# Editing a minibinder against anti-sigma-B factor antagonist

The target is the anti-sigma-B factor antagonist of *Staphylococcus epidermidis*.

Target sequence: MNLNIETITHDDFYEVKVGGELDVYTVPELEEVLVPMRQEGTHDVHVNLANVSYMDSTGLGLFVGTLKALNQNDKNLYILGVSERIGRLFDITGLKDLMHVNEGTEVE

Starting binder: SEASREIREKLKEAFRKAREKLEARKGEPGAKEEVKRELKEDLREVKREAKELGVENAKDLIGEDLLDVPVDDGLNVLVDAVIEVMAEQ

Predicted structure:
């Protein structure tokens, strides 16, 4: 199964819109997009999960790794469009206290 | 369900406990690895309890999330990543 990934470059941040299911089989596709961005370290990264219907711990691991790399370059990761169900993953792990989840989130 | 809610609270408690241990032992050599090991043990125990309560197949537990990871490698990757970020705070 493949993800739908759309990348949009803004002046101050990259926008990455994701659709589908995030699991061990699909996460590598998103990682290929996020790794260059987080290694470059010149922009914040906004990941929009509004069209993500399912996410497991593999997806969370990708975002945590991305956050760590971005923070090393004084950049931030914003996870936006997070459903209540997927948001529980961030709440249960305590990651809402460590990264921006739905913060500044007039994302449509 | 009530059982699903109980398991979610146990998961949340496990991660909160790990965070508190990291804060209490900040800068101590080996603390990060010990907290990783303890969290992994706690999560396996919660998974066992979820199975006993009949919620192991319930995708409504936490959205097919932490307990549906099919391999130990996925669990280890998540724990390692979360602990690394927690330790940097």
């Amino acid at each position: 199964m493949n993800l739908n990934i759309e990348t949009i470059t803004h002046d101050d941040f990259y926008e990455v819109k994701v659709g589908g299911e995030l699991d061990v089989y699909t996460v590598p596709e998103l990682e290929e997009v996020l790794v260059p961005m987080r290694q470059e370290g010149t922009h914040d990264v906004h990941v929009n999960l509004a069209n993500v219907s399912y996410m497991d711990s593999t997806g969370l691991g990708l975002f945590v790794g991305t956050l760590k790399a971005l923070n090393q370059n004084d950049k931030n990761l914003y996870i936006l469009g997070v459903s209540e169900r997927i948001g529980r993953l961030f709440d249960i792990t305590g990651l809402k206290d460590l990264m921006h989840v739905n913060e500044g989130t007039e994302v449509e | 369900s009530e059982a699903s809610r109980e398991i979610r609270e146990k998961l949340k408690e496990a991660f909160r406990k790990a965070r508190e241990k990291l804060e209490a032992r900040k800068g101590e050599p080996g603390a990060k690895e010990e907290v990783k090991r303890e969290l992994k043990e706690d999560l396996r125990e919660v998974k066992r309890e979820a199975k006993e309560l009949g919620v192991e197949n319930a995708k409504d537990l936490i959205g097919e999330d932490l307990l549906d990871v099919p391999v130990d490698d996925g669990l280890n990757v998540l724990v390692d990543a979360v602990i690394e970020v927690m330790a940097e705070q």

All structures and binding effects described here come from computation, not experiment.

## Helix 4, the loop before it and helix 1

The binder is changed by Leu11Val, Val69Ile, Leu78His and Val85Ile, and predicted binding is greatly impaired. Originally, Val69 rests on target Ser57, Leu78 on target Ser57 and Leu60, and Val85 on target Val64 and Leu98, while Leu11 only grazes target Ile92. The mutant cannot be placed reliably, so no single edit can be blamed. The starting design remains the current lead.

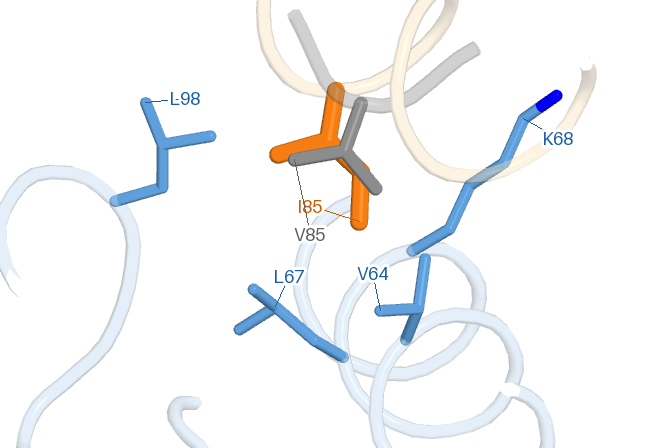
Val85Ile, with the old side chain in gray, the new one in orange, and target Val64, Leu67, Lys68 and Leu98 in blue. In every panel, a dashed line is a polar contact in that particular model; the text goes by what most predictions agree on, which may be fewer bonds.

With Lys12Arg, the binder is predicted to hold the target about as tightly as the current lead. Either long, positive side chain on helix 1 forms a salt bridge with target Asp91 and lies against target Ile92. The edit is not kept.

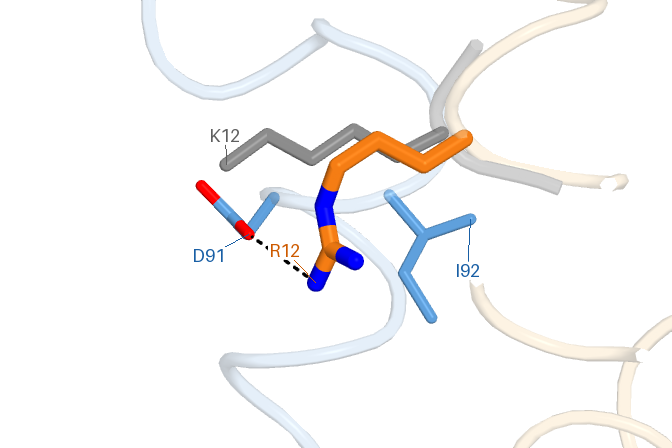
Lys12Arg beside target Asp91 and Ile92.

If the binder undergoes Gly63Val and Val69Ile, the complex is expected to form far less readily. Gly63 in helix 3 has no stable target contact, and Val69 in the following loop touches target Ser57. Added bulk may disturb this stretch, but the mutant gives no dependable structure to check. Both edits are dropped.

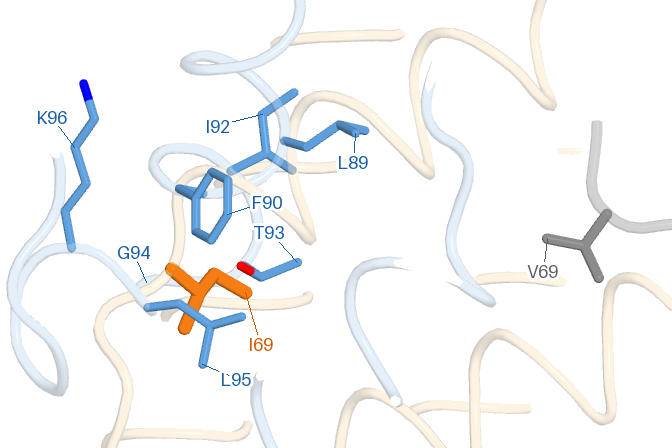
Val69Ile, laid onto the earlier design's pose, with target residues Leu89 through Lys96.

In the Arg8Glu mutant, predicted recognition of the target is better. Arg8 on helix 1 holds a positive charge close to target Arg88. Glutamate replaces that likely repulsion with a salt bridge while still leaning on target Ile92. This mutant becomes the current lead.

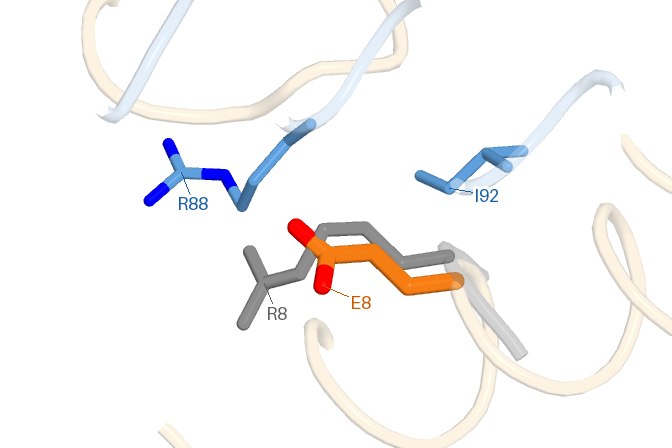
Arg8Glu beside target Arg88 and Ile92.

## The helices facing target Val64 and Ile92

The binder next takes Val71Gly, Ala81His, Val82Thr and Glu84Asp, and predicted binding is enhanced. On helix 4, Ala81 touches only target Val64, whereas histidine also reaches target Gly65 and hydrogen-bonds to target Lys68. Asp84 retains the salt bridge to that lysine, Thr82 still meets target Leu95, and loop position 71 stays out of steady contact. The histidine's reach may help, though its effect is not isolated. All four edits are carried forward.

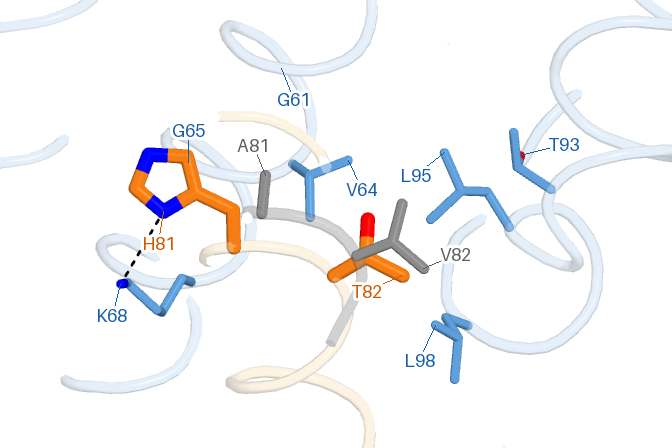
Ala81His and Val82Thr among target residues including Val64, Gly65, Lys68 and Leu95.

With Glu8Gly, Lys12Leu, Arg19Tyr and Asp65Glu, the binder is predicted to bind far more loosely. In the current lead, Lys12, Arg19 and Asp65 pair with target Asp91, Asp97 and Arg85, respectively. Removing or lengthening those charged side chains together could undo the pairing, but no trustworthy arrangement emerges to confirm it. The mutant is set aside.

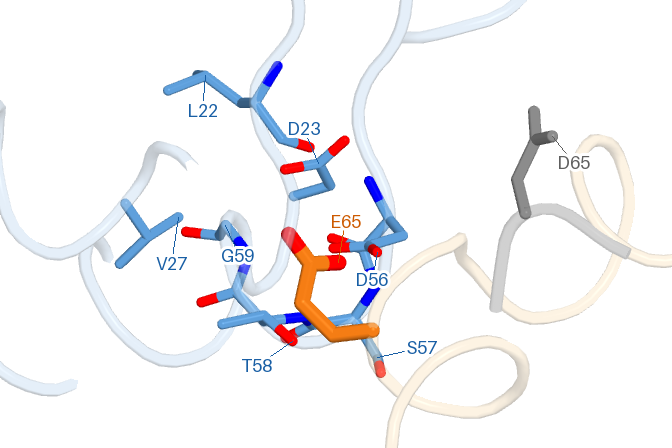
Asp65Glu, laid onto the earlier design's pose, near target residues including Asp23, Asp56 and Ser57.

Given Phe15Val and Leu66Met, the complex is expected to form much less readily. Phe15 on helix 1 and Leu66 on helix 3 both meet target Thr93, and Leu66 also contacts target Ser57 and Leu89. Shrinking one and making the other more flexible may loosen this nonpolar packing, though the mutant's placement is too uncertain to tell. Neither edit is kept.

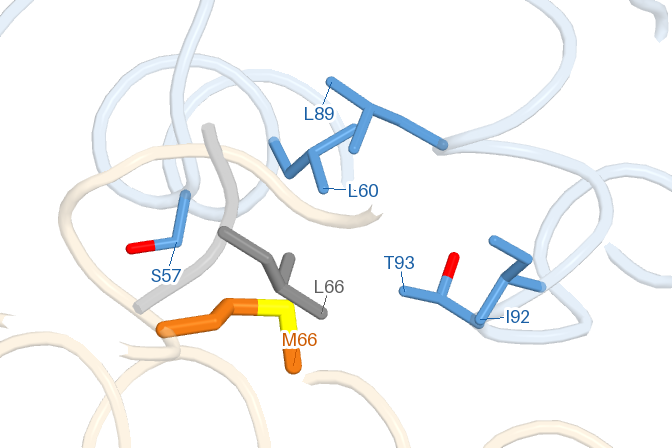
Leu66Met with target Ser57, Leu60, Leu89, Ile92 and Thr93.

In the mutant carrying Glu8Phe, Lys12Arg, Leu78Phe and His81Ala, modelled recognition is far poorer. Phe78 keeps target Leu60 but loses target Ser57 and Gly61, while Ala81 gives up target Gly65 and the hydrogen bond to target Lys68. Phe8 still touches target Ile92, and Arg12 retains only its salt bridge. A poorer fit along helix 4 is a plausible cause, and the current lead stands.

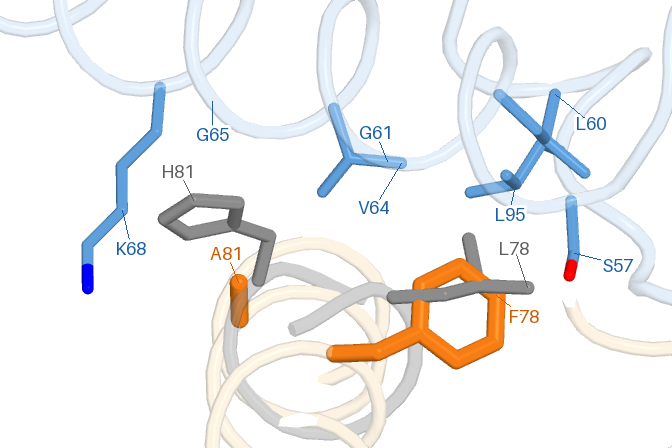
Leu78Phe and His81Ala with target residues including Ser57, Leu60, Val64 and Lys68.

Changing the binder by Leu78Val has essentially no net effect on predicted binding. Valine still reaches target Ser57 and Leu60, though not Gly61. Elsewhere, binder Leu66 and His81 lose their hydrogen bonds, and binder Gln89 bonds to target Asn71. A smaller aliphatic side chain seems adequate here, but Leu78 stays.

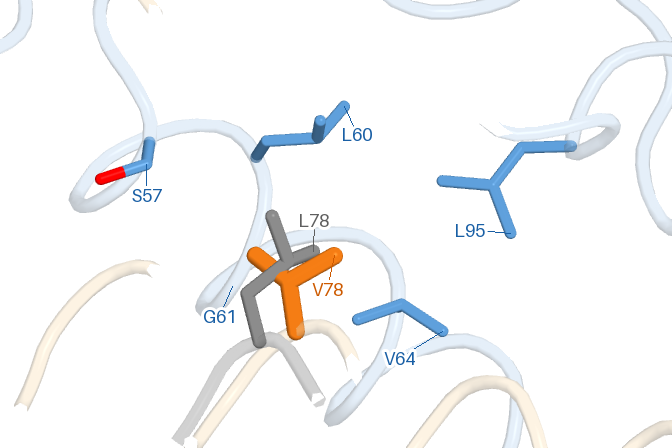
Leu78Val with target Ser57, Leu60, Gly61, Val64 and Leu95.

With Glu8Arg and Thr82Ile, the binder is predicted to hold the target more loosely. Position 8 remains against target Ile92, and Ile82 adds target Val64 and Thr93 to the existing contact with Leu95. These contacts do not explain the loss, and they show that extra packing need not help. Both edits are discarded.

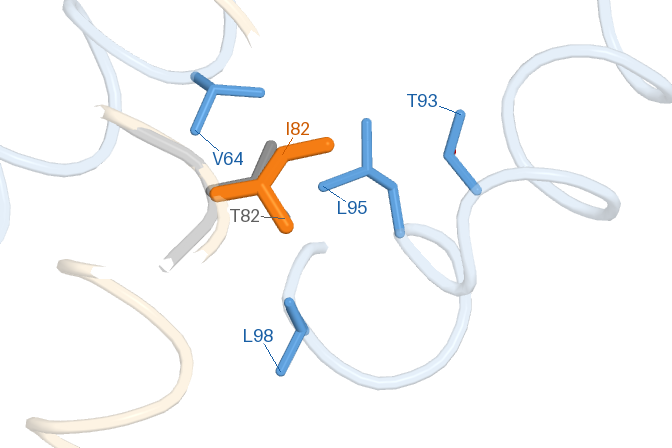
Thr82Ile with target Val64, Thr93, Leu95 and Leu98.

If the binder undergoes Glu8Arg alone, the complex is expected to form about as readily. Arginine again sits near target Arg88, but Glu8 shows no salt bridge in the current lead, which may be why reversing the charge now matters little. By comparison, Thr82Ile looks like the cause of the preceding loss. Glu8 is retained.

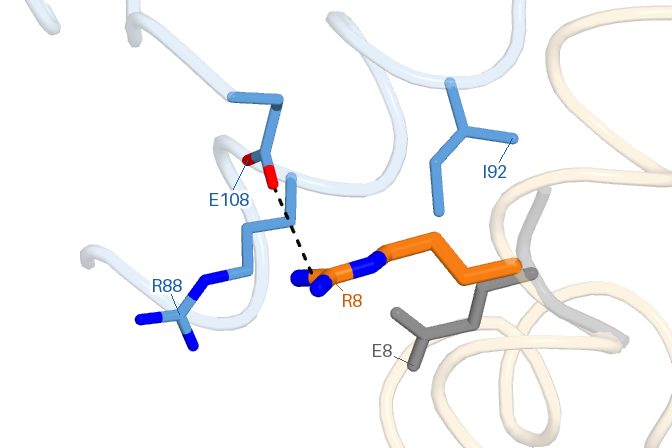
Glu8Arg with target Arg88, Ile92 and Glu108.

## Around target Asp56 and Ser57

In the mutant combining Lys12Thr, Glu64Pro, Asp65Tyr and Leu78Arg, predicted recognition is much poorer. On helix 3, Pro64 settles against target Tyr54 and Asp56, while Tyr65 spreads over target Ser57, Leu60, Leu89 and Thr93. However, the salt bridges from binder positions 12, 19 and 65 disappear, and Arg78 hydrogen-bonds to target Ser57 but leaves Leu60 and Gly61. The new packing apparently cannot compensate, and the edits are dropped.

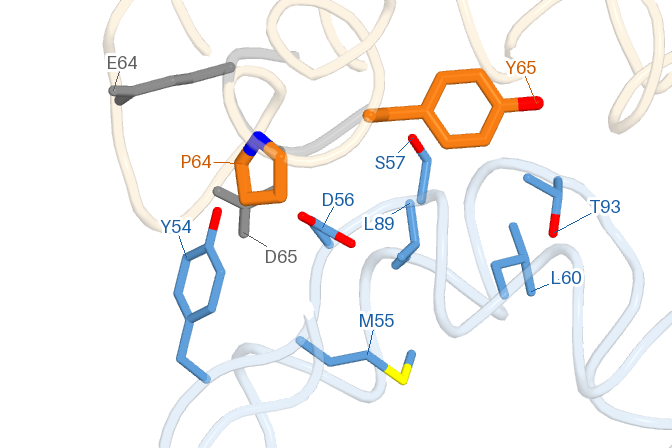
Asp65Tyr and Glu64Pro, with the old binder laid onto the new pose, near target residues including Tyr54, Asp56, Ser57 and Leu89.

The binder is changed by Leu78Lys alone, and predicted binding falls steeply. Lysine abandons the leucine's seat on target Ser57, Leu60 and Gly61 to pair with target Asp56. The whole binder shifts, and its Asp65 loses target Tyr54 and Arg85. A charged group is costly to bury, so this site probably needs a nonpolar side chain more than a new salt bridge. Leu78 remains.

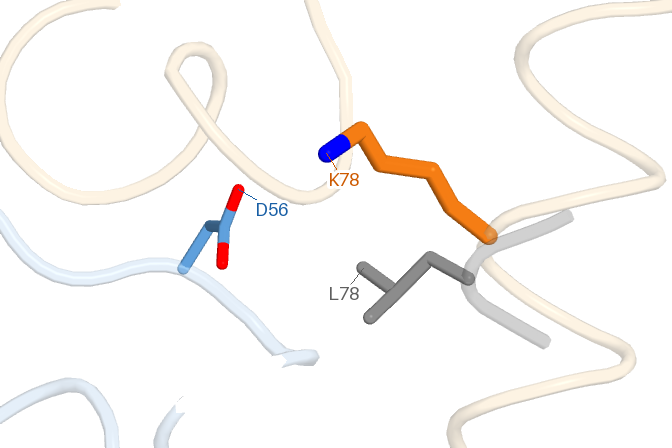
Leu78Lys and target Asp56, with the old binder laid onto the new pose.

## Helix 3 and its neighbours, near target Tyr54 and Arg85

With Lys12Arg and Ile62Pro, the binder is predicted to bind more tightly. Pro62, at the start of helix 3, stays against target Arg85 and Arg88 but leaves Ile92. Arg12 keeps the lysine's contacts despite approaching target Arg88, and binder Asp68 gains a hydrogen bond to target Tyr54.

Lys12Arg alone is neutral in the starting design, which hints at a role for proline, whose rigid ring often suits a helix's first turn. Proline is not tested alone, however, so the gain belongs to the pair. Both edits enter the current lead.

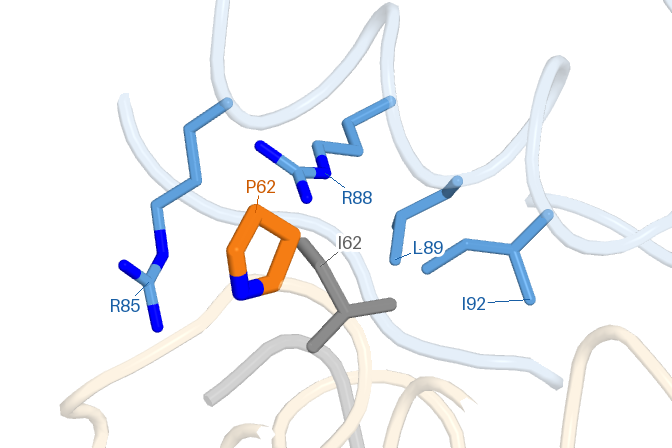
Ile62Pro with target Arg85, Arg88, Leu89 and Ile92.

After Asp65Ala and Met86Ala, the complex is expected to form about as readily as before. Ala65 loses the salt bridge to target Arg85 but keeps target Tyr54, and Ala86 on helix 4 still touches target Leu98. New contacts, including a salt bridge from binder Lys59 to target Glu21, may offset the loss. Neither edit is adopted.

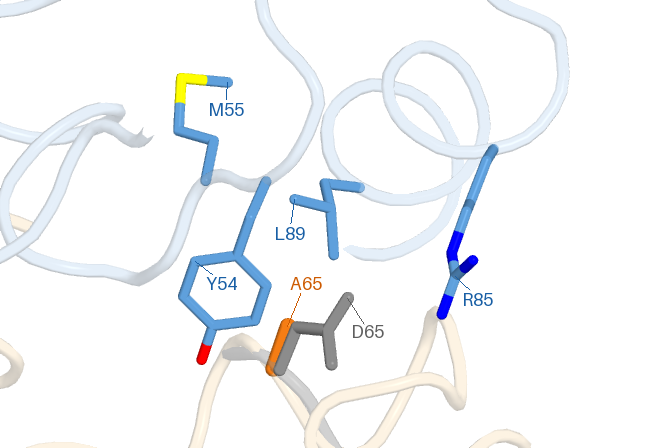
Asp65Ala with target Tyr54, Met55, Arg85 and Leu89.

In the Asp72Asn mutant, predicted recognition is intact. Neither side chain at this helix 4 position has a lasting target contact, so its charge seems to matter little. The current lead is unchanged.

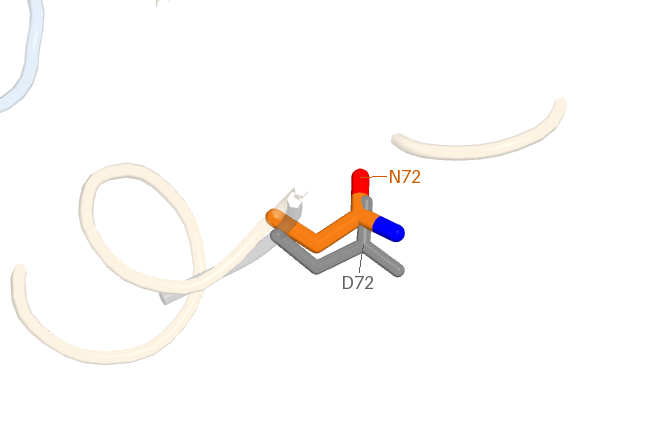
Asp72Asn, with no target residue close enough to be drawn.

The binder takes Leu11Phe, Arg12Lys, Lys59Arg and Asp65Tyr, and predicted binding is impaired. Tyr65 trades the salt bridge with target Arg85 for a hydrogen bond and broader packing. In the preceding loop, Arg59 exchanges a backbone hydrogen bond to target Arg85 for contacts with target Glu21 and Tyr54. Phe11, like leucine, hardly reaches target Ile92. Meanwhile, Lys12 lacks the bridge to target Asp91, and binder Leu66 loses target Thr93 and its hydrogen bond to target Ser57. These losses may outweigh the gains, and the edits are not kept.

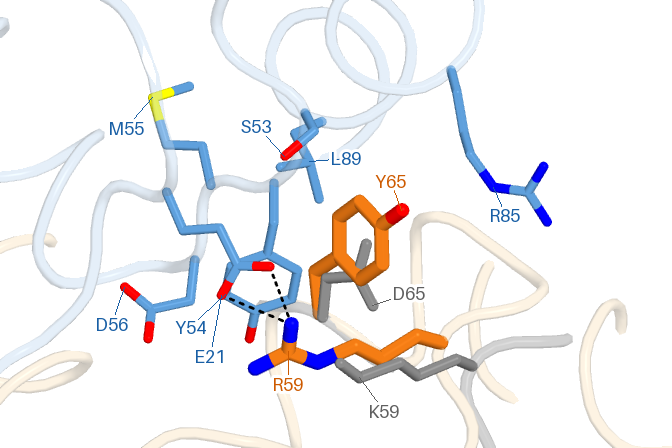
Asp65Tyr and Lys59Arg with target residues including Glu21, Tyr54, Met55, Arg85 and Leu89.

## The whole interface

The best design carries Arg8Glu, Lys12Arg, Ile62Pro, Val71Gly, Ala81His, Val82Thr and Glu84Asp, and is predicted to bind far better than the starting binder.

Final sequence: SEASREIEEKLREAFRKAREKLEARKGEPGAKEEVKRELKEDLREVKREAKELGVENAKDLPGEDLLDVPGDDGLNVLVDHTIDVMAEQ

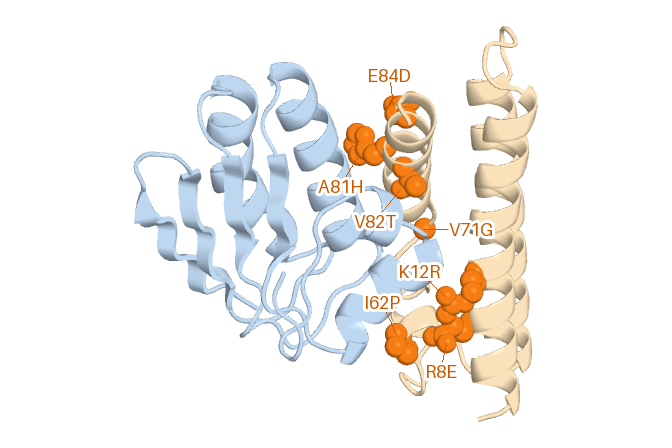
The final complex, with the target in pale blue, the binder in pale orange and the side chains that differ from the start as orange spheres.

The predictions favor a nonpolar centre, with binder Phe15, Leu66 and Leu78 covering target Ser57, Leu60, Leu89 and Thr93. The evidence is clearest at position 78, where leucine or valine serves and lysine is strongly disfavored. Histidine, phenylalanine and arginine there also accompany large predicted losses, though only alongside other edits.

Along helix 4, the favored combination places His81 and Asp84 toward target Lys68, with threonine rather than the bulkier isoleucine at position 82. On helix 1, it sets positive residues at 12 and 19 opposite target Asp91 and Asp97, and glutamate at 8 opposite target Arg88, although the glutamate's benefit depends on the surrounding design. Pro62, favored together with Arg12, rests on target Arg85 and Arg88.

Binder position 65 accepts aspartate or alanine, whereas every mutant with a larger residue there fares worse, always in company with other edits. Above all, the predictions argue against placing positive charge in the nonpolar centre and against adding bulk merely to gain contacts.